The surface that this nanobody covers on its target, an archaeal ArnR1-like winged helix-turn-helix domain-containing protein, is formed mainly by helices and the C-terminal tail, with hydrophobic side chains lying among charged and polar ones.

Target sequence: MNNRRTQYEIYWEILTYCNTPRSITQIIQRCNLNSKIGQEHVDFLVLKGYLEKTLEKERFLFTTTSAAKGYVEIFMKLYLELFQNSPEFKL

Starting nanobody: EVQLVESGGGLVQPGGSLRLSCAASGFILDFTLMSWVRQAPGKGLEWIGRIFNPEIASYNPSLKSLVTISRDNSKNTLYLQMNSLRAEDTATYYCARLLFFGFGGGTIGADYWGQGTTVTVSS

The predicted pose of the binder on its target:
Amino acid sequence: MNNRRTQYEIYWEILTYCNTPRSITQIIQRCNLNSKIGQEHVDFLVLKGYLEKTLEKERFLFTTTSAAKGYVEIFMKLYLELFQNSPEFKL
Amino acid sequence: EVQLVESGGGLVQPGGSLRLSCAASGFILDFTLMSWVRQAPGKGLEWIGRIFNPEIASYNPSLKSLVTISRDNSKNTLYLQMNSLRAEDTATYYCARLLFFGFGGGTIGADYWGQGTTVTVSS
């Protein structure tokens, strides 16, 4: 019940995590995703142009593009509006 | 590889000003929530502020009038401007990259820290 994310929150998490080039395995583990669902989300974000897929040493890495800027900013603003004054948010 | 390198620390007189830099490499600042934190000798960590962009920034209320965080995306560098410095501002200053895992308020943590730059405020 709690911790259920919408797909839009998941996209936001992936896009912020991929500010560093990431493999699908890293994305799935960090974002706590099923591998099939994770691949679907990453594929959609690549198709949308929000992730750039590159090949390095026989594996694909994904990096967030400038096209995602508006999406990430909207969600960051919403997130901080809700949580930036929380006691546990001390960084 | 991700690196954060702080610089610009040193000795400054009370009432003075100082700008610290945090040079980032291996990731894109433009999509990253960044934080400045300090640690006075013998004390715990004290949060200074965090920034995503100029419109999405927040500060420790006790320091808000004294500090400004900014960044230069072309240099991939984060800045901390400090004014009206006091002896109690003597500390090691760190920048940190924040990551988060959802809309739970306790999911944000720092995954990379710089080595710190030391500021000494003394006559």
């Amino acid at each position: 019940m709690n911790n259920r994310r919408t797909q839009y929150e998941i996209y936001w998490e992936i896009l912020t995590y991929c500010n560093t080039p990431r493999s699908i395995t890293q994305i799935i583990q960090r974002c706590n995703l099923n591998s099939k669902i994770g691949q679907e989300h990453v594929d959609f974000l690549v198709l949308k142009g929000y992730l750039e897929k590159t090949l390095e040493k026989e594996r694909f890495l994904f990096t967030t593009t400038s096209a995602a800027k508006g999406y990430v900013e909207i969600f960051m603003k919403l997130y901080l509006e809700l949580f930036q004054n929380s006691p546990e948010f001390k960084l | 590889e991700v690196q954060l390198v702080e610089s610009g620390g040193g000795l400054v007189q009370p009432g003075g000003s100082l700008r610290l830099s945090c040079a980032a490499s291996g990731f894109i600042l433009d999509f990253t929530l960044m934080s400045w934190v300090r640690q006075a000798p013998g004390k715990g960590l004290e949060w200074i502020g965090r920034i995503f962009n100029p419109e999405i920034a927040s500060y420790n209320p006790s320091l808000k009038s004294l500090v400004t965080i900014s960044r230069d995306n072309s240099k991939n560098t984060l800045y901390l401007q400090m004014n009206s410095l006091r002896a109690e501002d003597t500390a090691t200053y760190y920048c940190a990259r924040l990551l988060f895992f959802g809309f739970g308020g306790g999911t944000i943590g720092a995954d990379y820290w710089g080595q710190g730059t030391t500021v000494t405020v003394s006559s």

All structures and changes in binding came from computation, not experiment. Each mutant was built on and compared with the reference, the best design so far. Numbering is sequential along each chain and follows no antibody scheme.

F52G/G102P removed a CDR2 ring lying against target Val72, Glu73 and Met76, and replaced a CDR3 glycine that grazed Glu13 and Tyr79. The modelled interface deteriorated. Pro102 met target Trp12 and Tyr79, but Gly52 hardly reached the helix, so lost packing may have outweighed the gain.

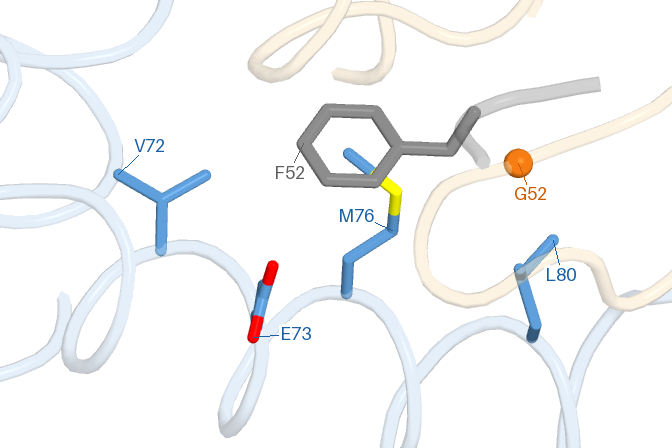
F52G is shown with the old residue gray, the new orange, and target Val72, Glu73, Met76 and Leu80 blue. Only one of the repeated predictions is pictured each time, with dashes for its possible hydrogen bonds; the description keeps to bonds found in a majority of the models.

F100M/F101W/I108V altered CDR3, where Phe100 touched target Trp12, Thr16 and Met76, Phe101 touched Arg30, and Ile108 touched Tyr79 and Phe89. The modelled interface held steady. Val108 lost contact, but Trp101 kept target Arg30, and Met100 perhaps compensated by meeting Tyr79 and making a backbone hydrogen bond to Arg30.

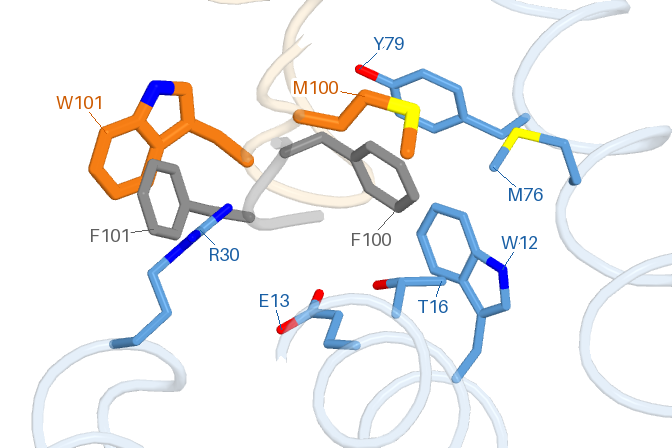
F100M/F101W is shown with target Trp12, Arg30, Met76 and Tyr79.

F103L/T107V/A110M replaced Phe103, nestled among target Glu9, Trp12, Phe75, Tyr79, Leu82 and Phe83, and two residues that brushed Tyr79 and Leu91. This time the modelled interface deteriorated. Leu103 left that cluster and Val107 made no lasting contact, while Met110 met target Leu91 and binder Trp113 lost it. No single cause stood out.

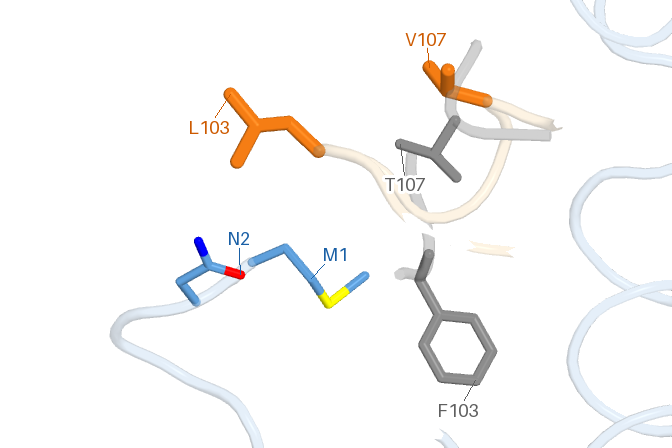
F103L/T107V is shown near target Met1 and Asn2, with the old binder overlaid on the new pose.

F52L/F103M exchanged the rings on target Met76 and in the Trp12 cluster for flexible hydrophobic chains. The modelled interface was essentially unchanged. Leu52 retained target Glu73 and Met76 while Met103 moved to Arg5, suggesting that neither ring was indispensable.

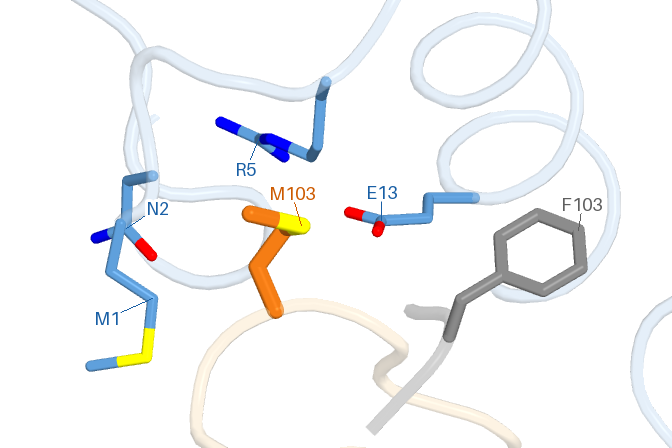
F103M is shown near target Arg5 and Glu13, with the old binder overlaid on the new pose.

In CDR1, F27V/L33Y changed Phe27, which rested on target Thr20, and Leu33, which rested on Met76 and Leu80. The modelled interface deteriorated, and the binder could not be placed reliably. Tyrosine may have been too bulky, but there were no contacts to confirm this.

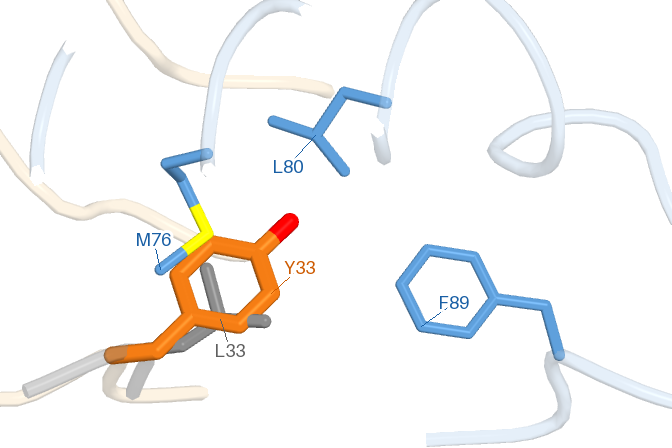
L33Y is shown with target Met76, Leu80 and Phe89.

F31D/I56F put a charge where Phe31 lay across target Thr64, Thr65, Ser66 and Lys69, and a ring where Ile56 met Lys77. Deterioration of the modelled interface followed, with no dependable pose. One possible cost was stripping water from the aspartate.

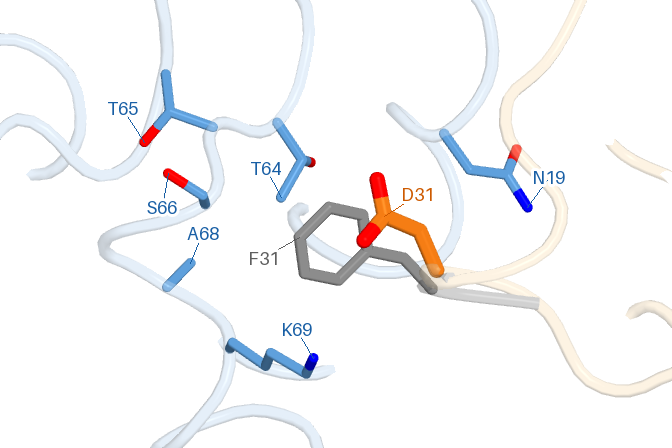
F31D is overlaid on the earlier pose beside target Thr64, Ser66 and Lys69.

D30G/I56R/F103S replaced an aspartate salt-bridged to target Lys69, the isoleucine on Lys77 and the ring in the Trp12 cluster. The modelled interface deteriorated sharply. The pose was uncertain, though removing an acid and adding a base near two target lysines plausibly hurt.

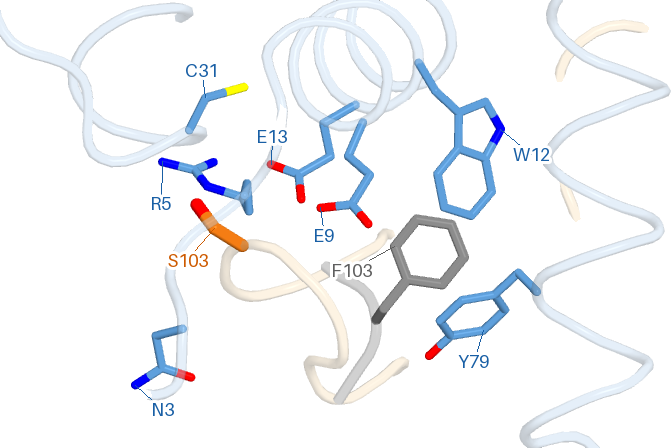
F103S is overlaid on the earlier pose beside target Glu9, Trp12 and Tyr79.

F52E/F103V swapped the ring on target Val72, Glu73 and Met76 for an acid, and the ring beside Trp12 for valine. The modelled interface deteriorated, leaving no trustworthy pose. Repulsion between binder Glu52 and target Glu73 may have contributed.

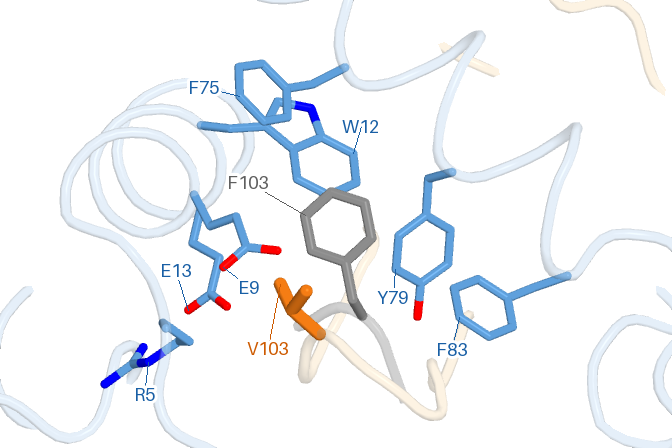
F103V is shown with target Trp12, Phe75, Tyr79 and Phe83.

With L33I/G102Y, which changed the leucine on target Met76 and Leu80 and the glycine near Glu13 and Tyr79, the modelled interface deteriorated. Tyr102 reached target Arg5, Glu9 and Glu13, but Ile33 lost Leu80 and binder Phe103 lost Glu9 and Trp12. The new contacts apparently did not repay the old.

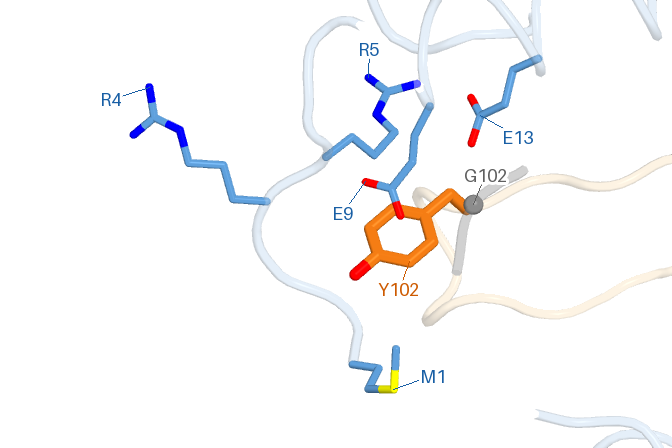
G102Y is shown with target Arg5, Glu9 and Glu13.

S35V/G102I/G105P altered a serine skimming target Leu91, the glycine near Glu13, and Gly105, which had no stable partner. The modelled interface deteriorated. Val35 found target Phe89, Ile102 grazed Arg30 and Pro105 met Met1. However, binder Trp47, Arg50 and Leu98 all lost contacts with target Leu91, probably loosening the hold on the tail.

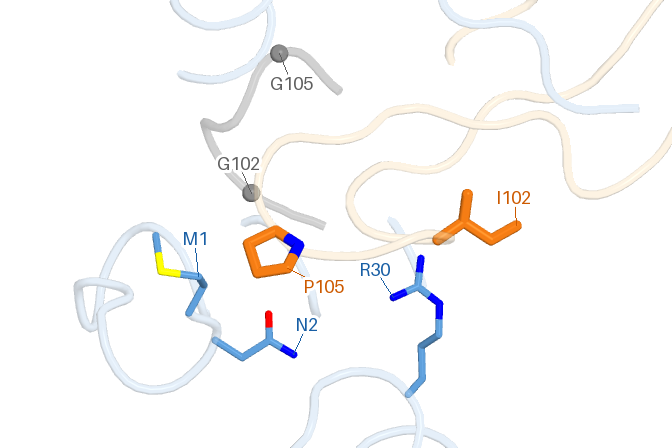
G102I/G105P is shown near target Met1 and Arg30, with the old binder overlaid on the new pose.

F31L/T32A/G105W changed the ring spanning target Thr64 and Lys69, a threonine hydrogen-bonded to Asn19, and the unengaged Gly105. The modelled interface improved greatly, and this mutant replaced the starting design as the reference. Leu31 fitted against target Asn19, Thr64 and Lys69, Ala32 only brushed Asn19, and Trp105 reached Phe83 and Ser86. A snugger CDR1 and a newly engaged aromatic ring could both have helped, though their effects were not separated.

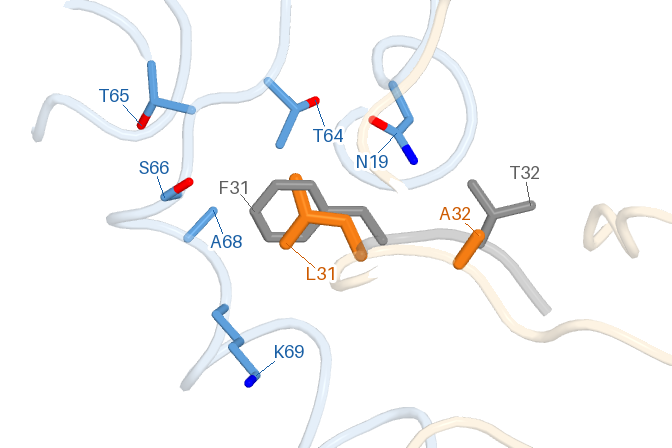
F31L/T32A is shown with target Asn19, Thr64 and Lys69.

F27Y/R50L changed Phe27, now against target Asn19, and Arg50, which lay on Phe89 and hydrogen-bonded to the Leu91 backbone. The modelled interface deteriorated markedly. Tyr27 kept its partner and Leu50 touched target Leu80 and Phe89, but leucine's side chain cannot donate a hydrogen bond. That loss may have mattered, as may the contacts with target Asn19 lost by binder Ile28 and Leu31.

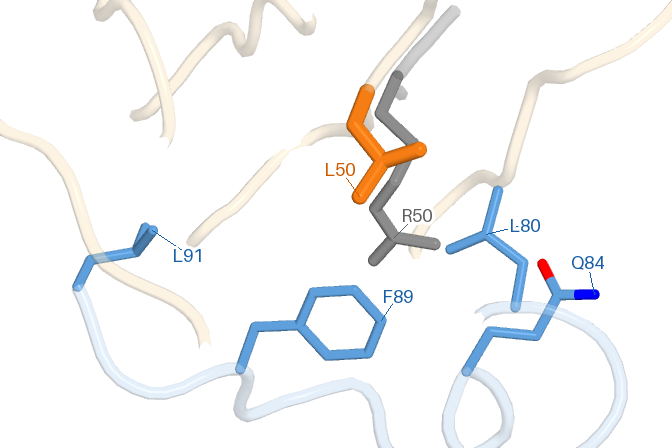
R50L is shown with target Leu80, Phe89 and Leu91.

L31N/W105L replaced the leucine on target Asn19, Thr64 and Lys69 and the tryptophan on Phe83 and Ser86. A large deterioration of the modelled interface resulted. Polar Asn31 made only glancing contacts and Leu105 kept just Phe83, suggesting that hydrophobic bulk mattered at one or both positions.

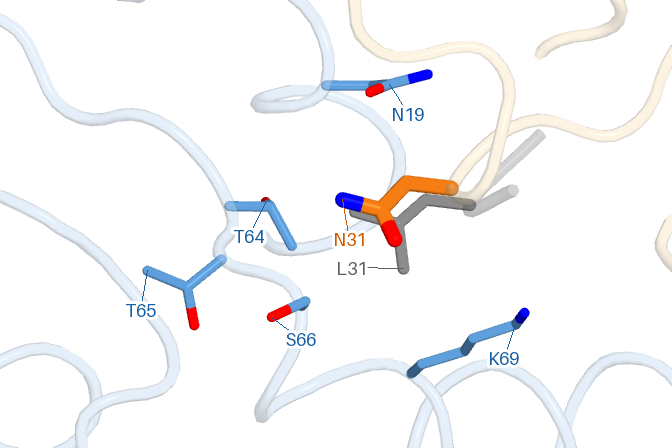
L31N is shown with target Asn19, Thr64 and Lys69.

G26R/R50Q/T107E altered a glycine close to target Asn19 and Thr20, the arginine holding the tail, and a threonine now hydrogen-bonded to Tyr79. The modelled interface deteriorated severely. Arg26 gained nothing, Gln50 scarcely reached target Leu80 and Phe89, and Glu107 only grazed Lys90. Lost hydrogen bonds were a likely cause.

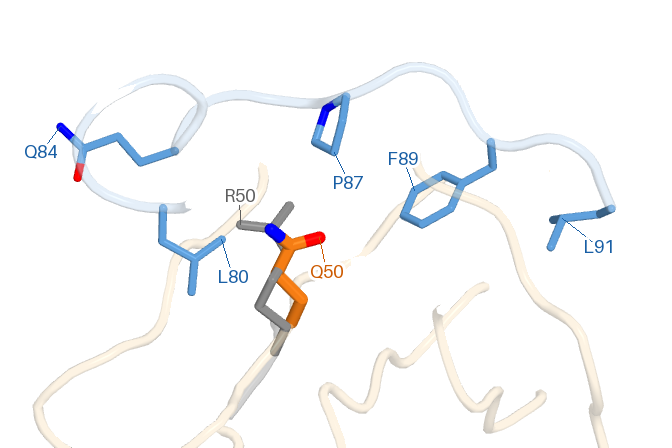
R50Q is shown with target Leu80, Phe89 and Leu91.

R50K/I108R kept a positive charge at the position touching target Phe89 and Leu91, and added one where Ile108 met Tyr79 and Phe89. The modelled interface deteriorated steeply. Lys50 merely brushed target Glu88 and Arg108 found no steady partner, so charge alone seemed unable to replace arginine's flat, hydrogen-bonding guanidinium group.

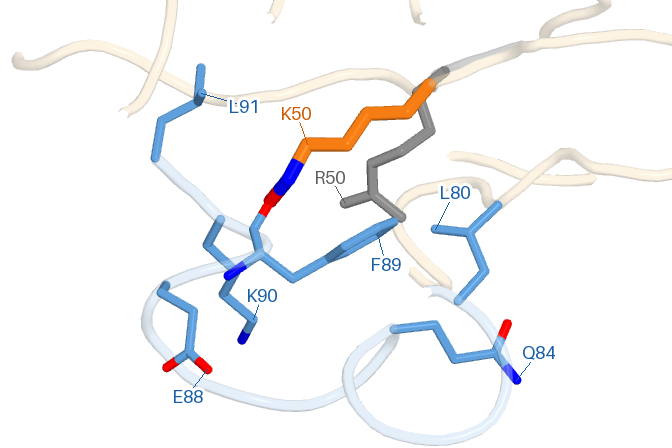
R50K is shown with target Glu88, Phe89 and Leu91.

After L33H/A110F, which replaced the leucine on target Met76 and Leu80 and an alanine bordering Leu91, the modelled interface deteriorated greatly. Phe110 settled on Leu91, but His33 kept only Met76, and binder Ser58 lost its hydrogen bond to target Gln84. Polar histidine probably suited this greasy patch poorly.

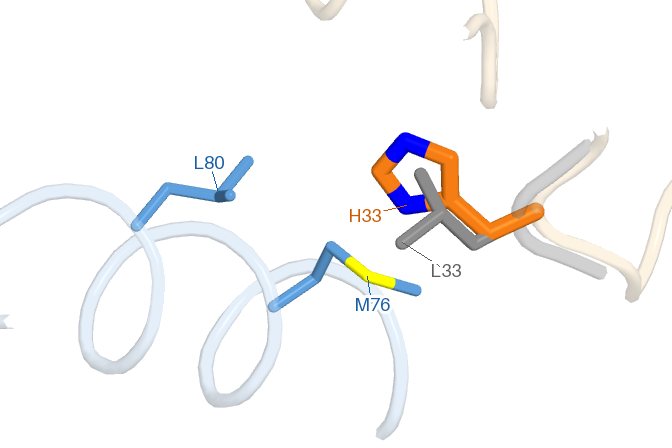
L33H is shown with target Met76 and Leu80.

R50T/W105V shortened the arginine on target Phe89 and Leu91 and the tryptophan on Phe83 and Ser86. The modelled interface deteriorated by a wide margin. Thr50 hardly touched Phe89 and Val105 made no stable contact, as though both lacked the necessary reach.

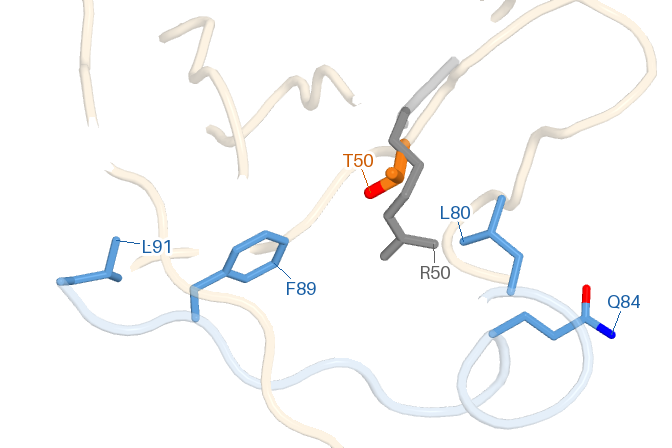
R50T is shown with target Phe89 and Leu91.

I28L/I56L reshaped Ile28, whose backbone hydrogen-bonded to target Asn19, and Ile56, which touched Glu73 and Lys77. The modelled interface improved, making this mutant the reference. Leu28 kept the bond and Leu56 kept only Lys77, so the contacts did not explain the gain.

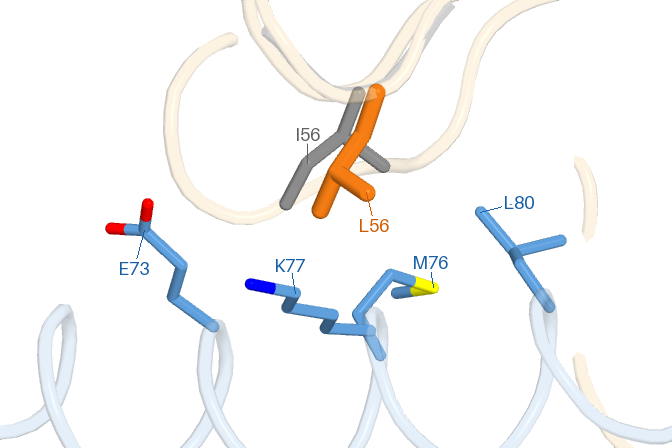
I56L is shown with target Glu73 and Lys77.

D30E/L99D lengthened the acid paired with target Lys69 and put another acid where Leu99 now touched Tyr17. The modelled interface improved, and both mutations joined the reference. Glu30 preserved its salt bridge, while Asp99 formed one with target Arg30. Nearby, binder Phe100 gained target Leu80 and Phe89, and binder Phe101 traded Arg30 for Trp12. The new charge pair was a plausible, though unisolated, cause.

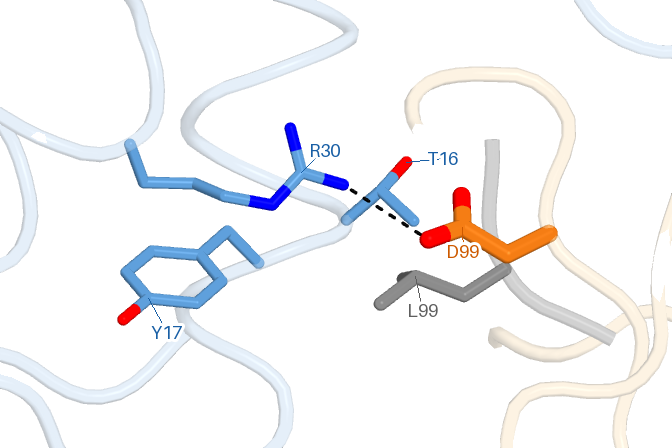
L99D is shown with target Thr16, Tyr17 and Arg30.

The best design overall thus carried I28L/D30E/F31L/T32A/I56L/L99D/G105W, and its confidently modelled interface was greatly improved over the start.

Final nanobody: EVQLVESGGGLVQPGGSLRLSCAASGFLLELALMSWVRQAPGKGLEWIGRIFNPELASYNPSLKSLVTISRDNSKNTLYLQMNSLRAEDTATYYCARLDFFGFGWGTIGADYWGQGTTVTVSS

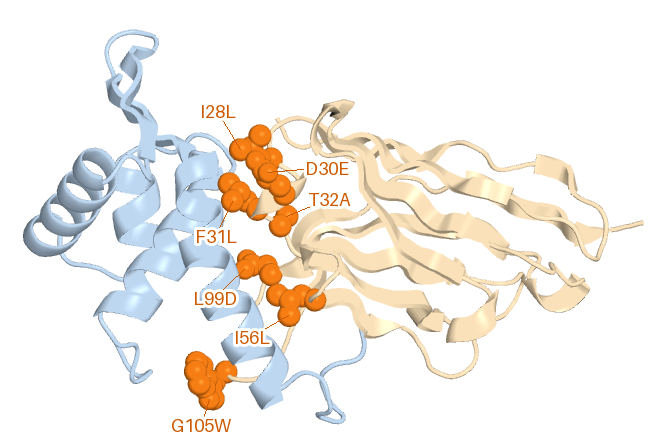
The final complex is shown with the target pale blue, the binder pale orange and the mutated side chains as orange spheres.

For this target, the predictions favored a hydrophobic centre, with binder Leu33, Phe52 and Phe100 gathered around target Met76. Beside it, they favored arginine at position 50 to hold the tail at Phe89 and Leu91, leucine at 31 between target Asn19 and Lys69, and a large aromatic at 105 to reach Phe83. Acids at binder positions 30 and 99 complemented target Lys69 and Arg30. Binder Phe103, despite its extensive early contacts, appeared replaceable.

Because mutations came in groups, the warnings apply only tentatively to individual residues. The predictions disfavored mutants that replaced binder Arg50 or Leu33, shrank Trp105, made position 31 polar, put glycine or an acid at 52, or enlarged Gly102.